# Side-chain replacements in a minibinder against riboflavin kinase

The target is riboflavin kinase from an Actinomycetes bacterium.

Target sequence: MSNGLAEPIVSFLITGVVERGDQRGRTLGMPTANVAVARHAAFPDEGVYAGVVTLADRSRHCAAVSIGRRPTFYAEGFELCEAHLLDFEGDLYGQQIEVLLTHHLRGQTRFDGIDDLIQQMRDDCDLARRSVNIDFDADIE

Starting binder: QEPGPFPFVLPLPRDPDDPEGQAVFIARAREILAMYPRLRAELRRIAGDDPTPEQLRDVLFRAARRQIAAQ

Predicted starting complex, target first:
Amino acid sequence: MSNGLAEPIVSFLITGVVERGDQRGRTLGMPTANVAVARHAAFPDEGVYAGVVTLADRSRHCAAVSIGRRPTFYAEGFELCEAHLLDFEGDLYGQQIEVLLTHHLRGQTRFDGIDDLIQQMRDDCDLARRSVNIDFDADIE
Amino acid sequence: QEPGPFPFVLPLPRDPDDPEGQAVFIARAREILAMYPRLRAELRRIAGDDPTPEQLRDVLFRAARRQIAAQ
């Protein structure tokens, strides 16, 4: 049995400018920083991941990150990375960020009700906190 | 002139001895460099015509970090 840690993966570096995300996360008290990237075979499989987000001020934050196509978004050409930063409050809209995915938490799940969705999001955050060790080696450059 | 940074996704193999992971990384790194002429020129300056996988990684990470720091 794992020690409550998610499975490490081949890491993925995703970078881009934060777009205004879906209002649903903000309404539920779990806002996301959303980055859209052109579709590519190297993009990680759909699912929920844990990782580290680096902001413009070089601060690093543990994050739970949803990877997937939105059915009602532009249907063609883009994959969506929705990062919820666990210890951050603020609006990142329009800022350049770096998202490093390090652990796979689960596949995408459909929920019949909002209470189940909220509970799963909280569980994802708890697992991400336990799984990610923000690296003291800040110099990836 | 290329505005930067540009969004991209880059897989990073965890095991340097995994040849399939390295091949995927190299192919994607070259695609990203083809999209961004300034990065391609910088890589050529550093590594010439035959960059190592580490040089590919360093150029792409340095470019991403430089853009973040410039904000």
């Amino acid at each position: 049995m794992s020690n409550g840690l998610a499975e490490p993966i081949v890491s993925f570096l995703i970078t881009g400018v934060v777009e205004r995300g879906d209002q649903r996360g903000r309404t539920l008290g779990m806002p996301t920083a959303n980055v859209a990237v052109a579709r590519h075979a190297a993009f990680p499989d759909e699912g929920v991941y844990a990782g580290v987000v680096t902001l413009a001020d070089r601060s690093r934050h543990c994050a739970a990150v949803s990877i997937g196509r939105r059915p009602t978004f532009y249907a063609e050409g883009f994959e969506l990375c929705e990062a919820h930063l666990l210890d951050f409050e603020g609006d990142l809209y329009g800022q350049q960020i770096e998202v490093l995915l390090t652990h796979h938490l689960r596949g995408q799940t459909r929920f019949d009700g909002i209470d189940d969705l909220i509970q799963q999001m909280r569980d994802d955050c708890d697992l991400a906190r336990r799984s990610v060790n923000i690296d003291f080696d800040a110099d990836i450059e | 002139q290329e505005p930067g940074p540009f969004p991209f996704v880059l897989p990073l193999p965890r095991d340097p001895d995994d040849p399939e992971g390295q091949a995927v990384f190299i192919a994607r790194a070259r695609e990203i460099l083809a999209m961004y002429p300034r990065l391609r020129a910088e890589l050529r300056r550093i590594a010439g015509d035959d960059p190592t996988p580490e040089q590919l990684r360093d150029v792409l990470f340095r470019a991403a970090r430089r853009q973040i720091a410039a904000q």

All structures and binding outcomes described here are computed, and none has been measured.

## Trial 1: histidine in place of Phe8

Phe8, on the binder's strand, packs against the target's Leu13 and Thr15 and shares a backbone hydrogen bond with Thr15. Histidine is predicted to make the binder less potent than the template, the best design so far. No reliable pose emerges, and the smaller, more polar ring may suit this surface poorly.

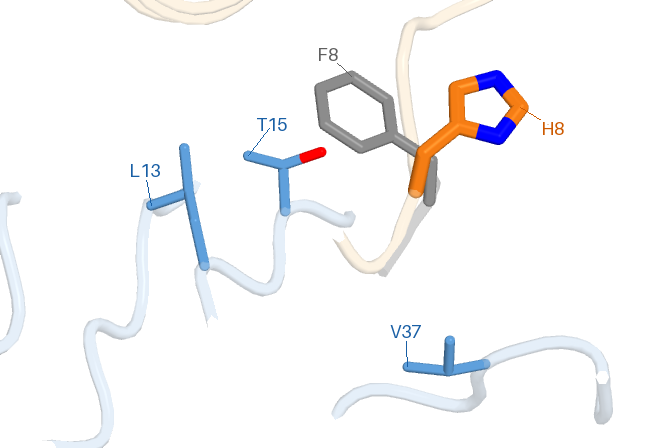
Histidine (orange) in place of Phe8 (gray), with target Leu13, Thr15 and Val37 (blue). The close-ups each come from a single predicted structure, whose polar contacts are dashed; the discussion ignores those that don't recur across predictions.

## Trial 2: tyrosine in place of Arg65

Arg65, on the binder's third helix, forms a salt bridge with target Glu98 and touches Glu141, but lies near the like-charged Arg60. Given tyrosine, the binder is expected to bind about as strongly. The ring rests on target Thr54 and Arg58, and this packing, with less repulsion, may offset the lost bridge.

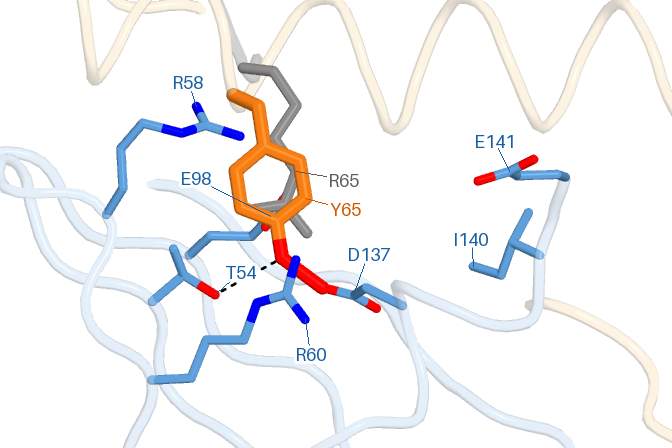
Tyrosine in place of Arg65, with target Thr54, Arg58, Arg60 and Glu98.

## Trial 3: valine in place of Phe61

Phe61, on the same helix, contacts the target's Leu13 and Ile140. The valine variant is predicted to bind more strongly and becomes the template. Valine retains Ile140, while binder Leu12 gains both target residues, suggesting that a smaller side chain lets the strand settle closer.

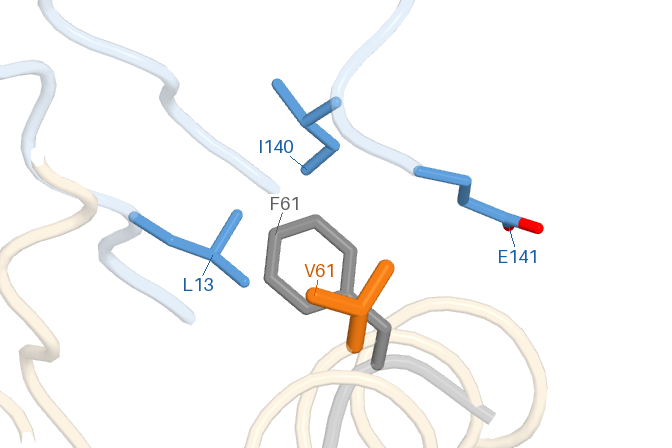
Valine in place of Phe61, with target Leu13, Ile140 and Glu141.

## Trial 4: glutamate in place of Phe8

Phe8 now packs on target Thr15 and keeps its backbone bond there. In the glutamate variant, modelled binding is weaker. The bond survives, but the side chain trades Thr15 for target Val37, which binder Val9 loses. A charge probably fits badly beside this nonpolar residue.

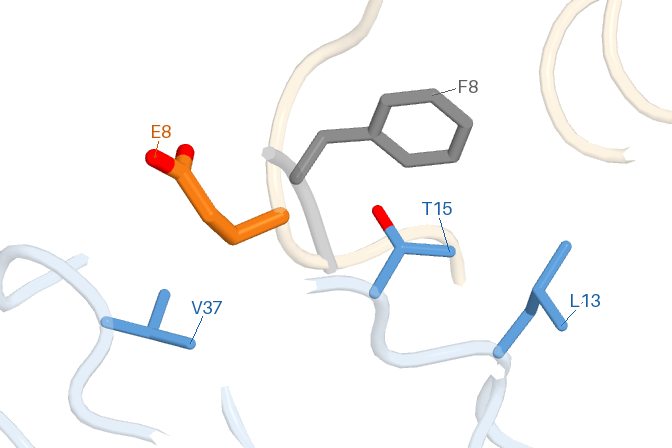
Glutamate in place of Phe8, with target Leu13, Thr15 and Val37.

## Trial 5: leucine in place of Phe8

With leucine replacing the ring that lies against target Thr15, the binder is predicted to bind less avidly. Only the backbone bond remains. Hydrophobicity alone seems insufficient, and the three replacements together point to a preference for a broad, nonpolar ring.

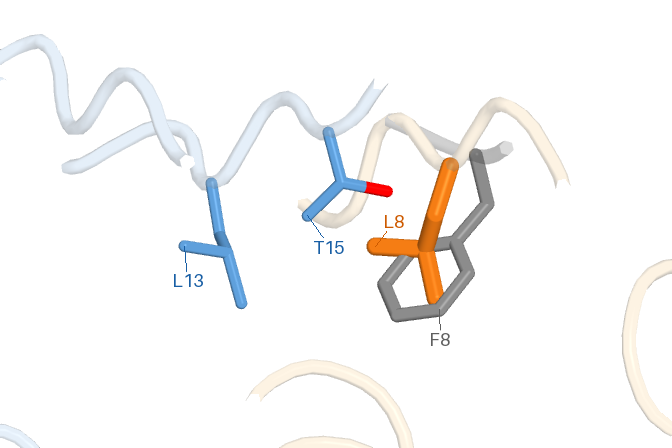
Leucine in place of Phe8, with target Leu13 and Thr15.

## Trial 6: methionine in place of Arg14

Arg14, in the loop after the binder's strand, forms a salt bridge with target Asp137. For the methionine variant, predicted affinity declines sharply. Methionine touches target Ile9 and Val10, but the bridge is gone and binder Leu12 and Arg57 lose target Ile140. Nonpolar packing apparently cannot replace this polar anchor.

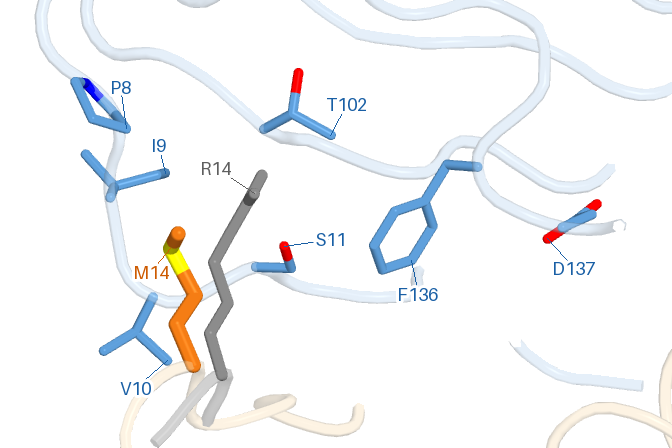
Methionine in place of Arg14, with target Ile9, Val10 and Asp137.

## Trial 7: tyrosine in place of Arg65

In the current template, Arg65 still lies near target Arg60, but bridges both Glu98 and Glu141, bonds to the Ala138 backbone and touches Ile140. Tyrosine is now predicted to make the binder less potent. It merely packs on target Thr54 and Glu98. The replacement probably costs more than in trial 2 because the arginine has more to lose.

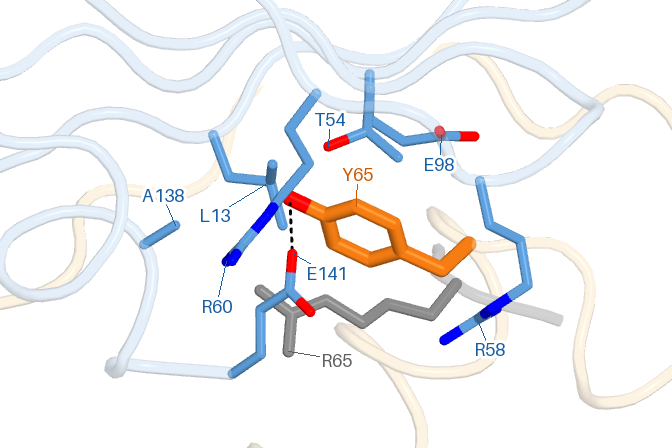
Tyrosine in place of Arg65, with target Thr54, Glu98, Ala138 and Glu141.

## Trial 8: tryptophan in place of Leu10

Leu10, on the binder's strand, meets the target through a backbone hydrogen bond with Leu13. Given tryptophan, the binder is expected to bind far less strongly. Its placement becomes uncertain, perhaps because the bulky ring disturbs the pairing of the strands.

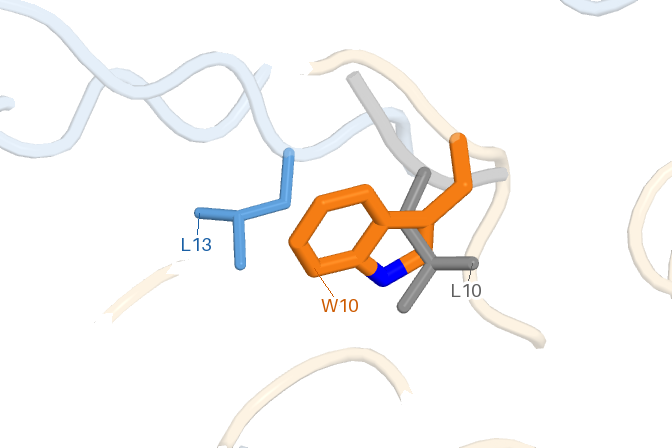
Tryptophan in place of Leu10, with target Leu13.

## Trial 9: arginine in place of Leu10

Arginine replaces the same backbone partner of target Leu13, and this variant is predicted to bind much less strongly. Again no dependable complex emerges. A long, charged side chain may be as hard to accommodate as a bulky one.

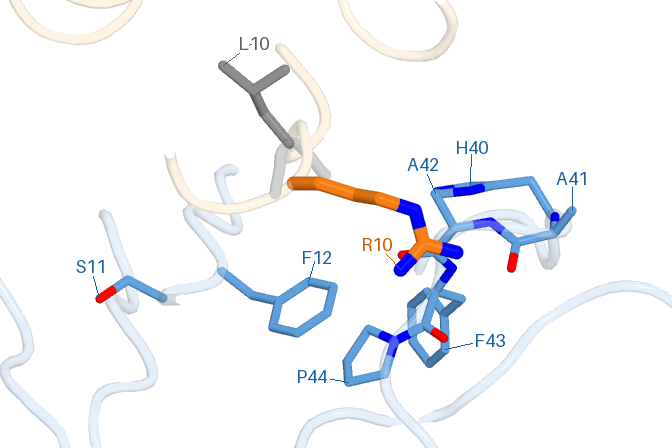
Arginine in place of Leu10, laid onto the template's pose, with target Ser11, Phe12 and His40 to Pro44.

## Trial 10: isoleucine in place of Pro13

Pro13, just beyond the binder's strand, rests on target Val10. In the isoleucine variant, modelled binding is much weaker, and the binder finds no convincing position. Since isoleucine is also nonpolar, the missing feature may be proline's restraint on the backbone.

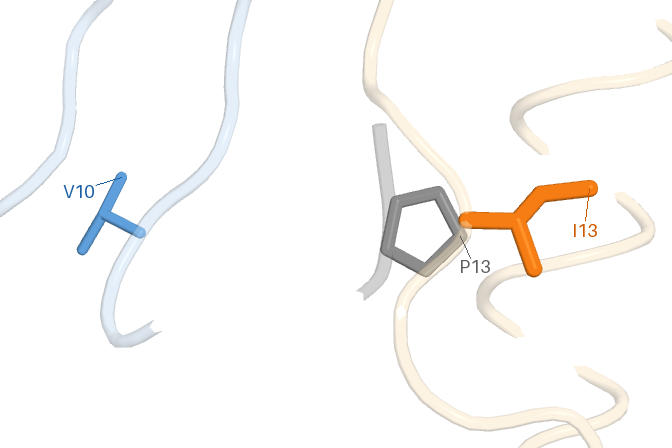
Isoleucine in place of Pro13, with target Val10.

## Trial 11: aspartate in place of Pro13

With aspartate replacing this neighbour of target Val10, the binder is predicted to bind less avidly. The Val10 contact persists, but binder Arg14 loses target Asp137 and binder Arg65 loses Ile140. This too suggests that proline holds the loop in a useful shape.

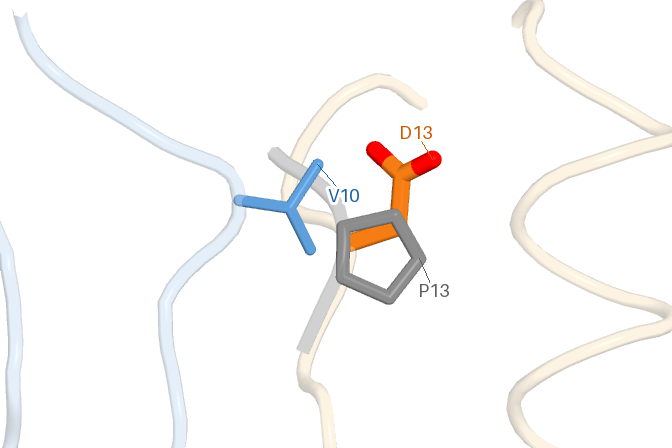
Aspartate in place of Pro13, with target Val10.

## Trial 12: histidine in place of Ile68

Ile68, late in the binder's third helix, nestles among target Thr54, Ala56, Gln96, Ile97 and Glu98. For the histidine variant, predicted affinity falls. It loses Gln96 but keeps the rest, and a flat, polar ring probably fills the site less well than a branched hydrocarbon.

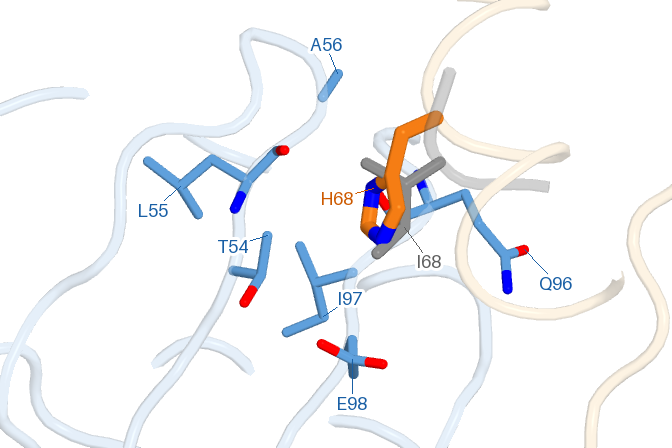
Histidine in place of Ile68, with target Thr54 to Ala56 and Gln96 to Glu98.

## Trial 13: phenylalanine in place of Gln67

Gln67, on that helix, lies against target Gln96. Phenylalanine is predicted to make the binder less potent. The ring finds no lasting partner, and binder Arg28, Val61 and Ile68 lose contacts as new ones form elsewhere, suggesting an unfavorable shift of the whole binder.

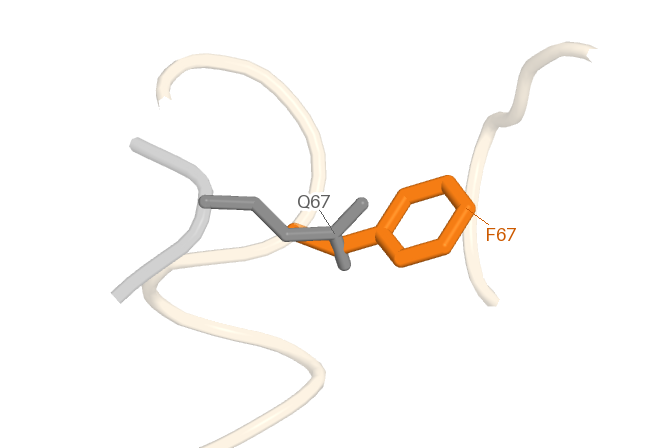
Phenylalanine in place of Gln67, with the template laid onto the new pose and no target residue near enough to draw.

## Trial 14: valine in place of Ala64

Ala64, also on the third helix, touches target Thr15. Given valine, the binder is expected to bind more strongly, and this variant becomes the template. Valine keeps Thr15, and binder Pro5 gains target Val17. The larger side chain plausibly fills the space over the target's strand more snugly.

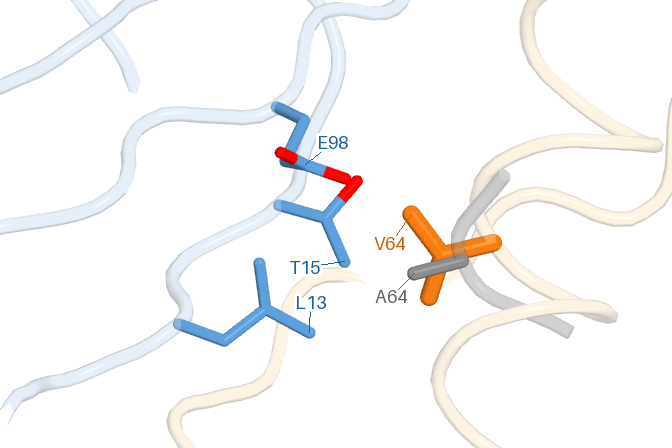
Valine in place of Ala64, with target Leu13, Thr15 and Glu98.

## Trial 15: alanine in place of Pro7

Pro7, just before the binder's strand, packs on target Val37. The alanine variant is predicted to bind much more strongly and is carried forward. Alanine only grazes target Thr15 and Gly16, but binder Phe6 and Val9 gain backbone hydrogen bonds to target Gln96 and His40, respectively. Removing the proline probably frees the chain to make them.

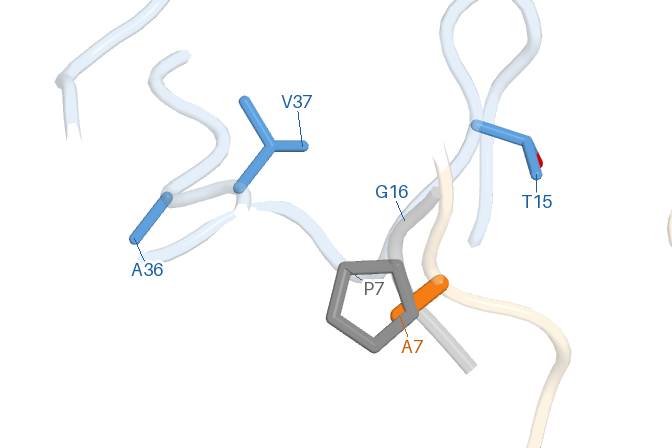
Alanine in place of Pro7, with target Thr15, Gly16, Ala36 and Val37.

## Trial 16: valine in place of Arg28

Arg28, on the binder's first helix, packs against target His40 and hydrogen-bonds to it. In the valine variant, modelled binding is about as strong, and the template stays. Valine preserves the packing, so the hydrogen bond appears dispensable.

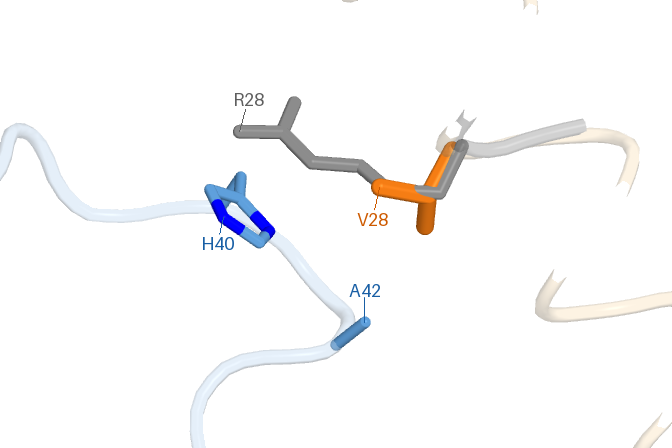
Valine in place of Arg28, with target His40 and Ala42.

## Trial 17: valine in place of Leu10

Binder Leu10 still pairs through its backbone with target Leu13. With valine, the binder is predicted to bind much as before, and leucine is retained. Valine keeps the bond and packs on Leu13, which binder Val61 loses. Unlike tryptophan or arginine, a compact aliphatic residue seems to leave the pairing intact.

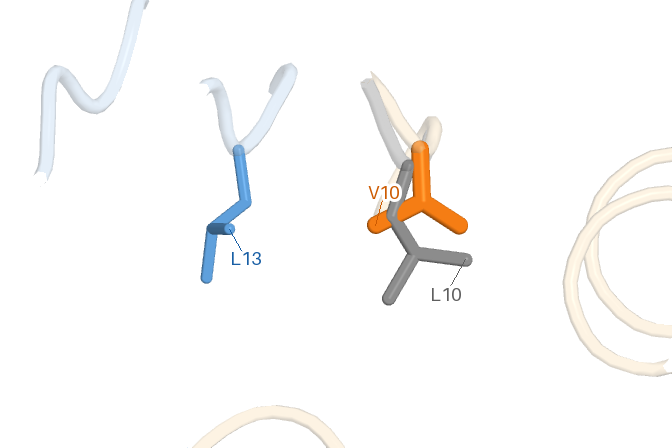
Valine in place of Leu10, with target Leu13.

## Trial 18: glycine in place of Val64

Binder Val64 now covers target Leu13 and Thr15. For the glycine variant, predicted affinity drops steeply. Glycine makes no persistent contact, and binder Val61 also loses Leu13. Removing the side chain probably leaves a gap and may loosen the helix, which polar contacts gained elsewhere do not offset.

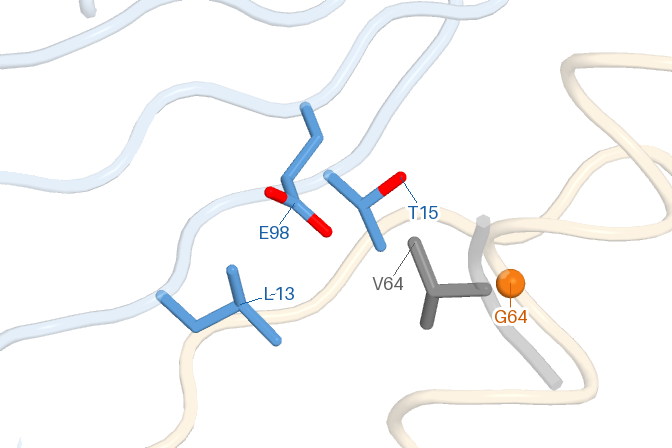
Glycine in place of Val64, with target Leu13, Thr15 and Glu98.

## The resulting design

The best design is that of trial 15, with alanine in place of Pro7 and valine in place of both Phe61 and Ala64. It is predicted to bind far better than the starting binder, with a confidently modelled interface.

Final binder: QEPGPFAFVLPLPRDPDDPEGQAVFIARAREILAMYPRLRAELRRIAGDDPTPEQLRDVLVRAVRRQIAAQ

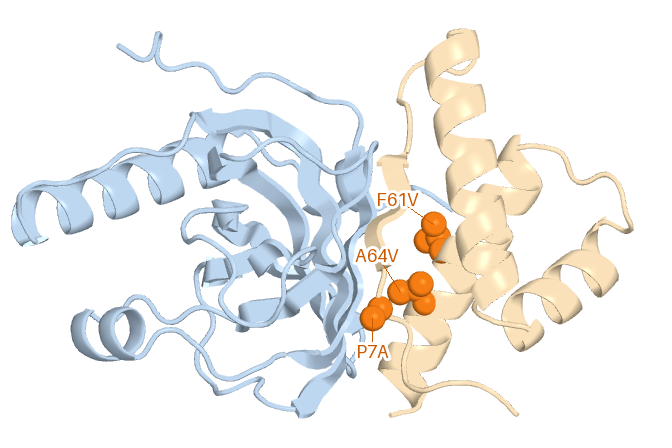
The final complex, with the target pale blue, the binder pale orange and the replaced side chains as orange spheres.

## What the target asks of a binder

The predictions favor a binder strand whose residues 8, 10 and 12 pair through the backbone with target Thr15, Leu13 and Ser11, while binder Val9 packs among target Phe12, Ile14, Val37 and Phe43. Along this stretch of the binder, they favor alanine over proline at 7, phenylalanine at 8, leucine or valine at 10, proline at 13 and arginine at 14.

On the binder's third helix, they favor valines at 61 and 64 over the target's Leu13, Thr15 and Ile140, arginine at 65 toward Glu98 and Glu141, glutamine at 67 beside Gln96, and isoleucine at 68 against Ala56 and Ile97. Binder position 28 accepts either arginine or valine.

The modelled results argue against losing the phenyl ring at binder position 8, the proline at 13 or the charges at 14 and 65. They also disfavor bulk or charge at 10, aromatic rings at 61, 67 and 68, and glycine at 64.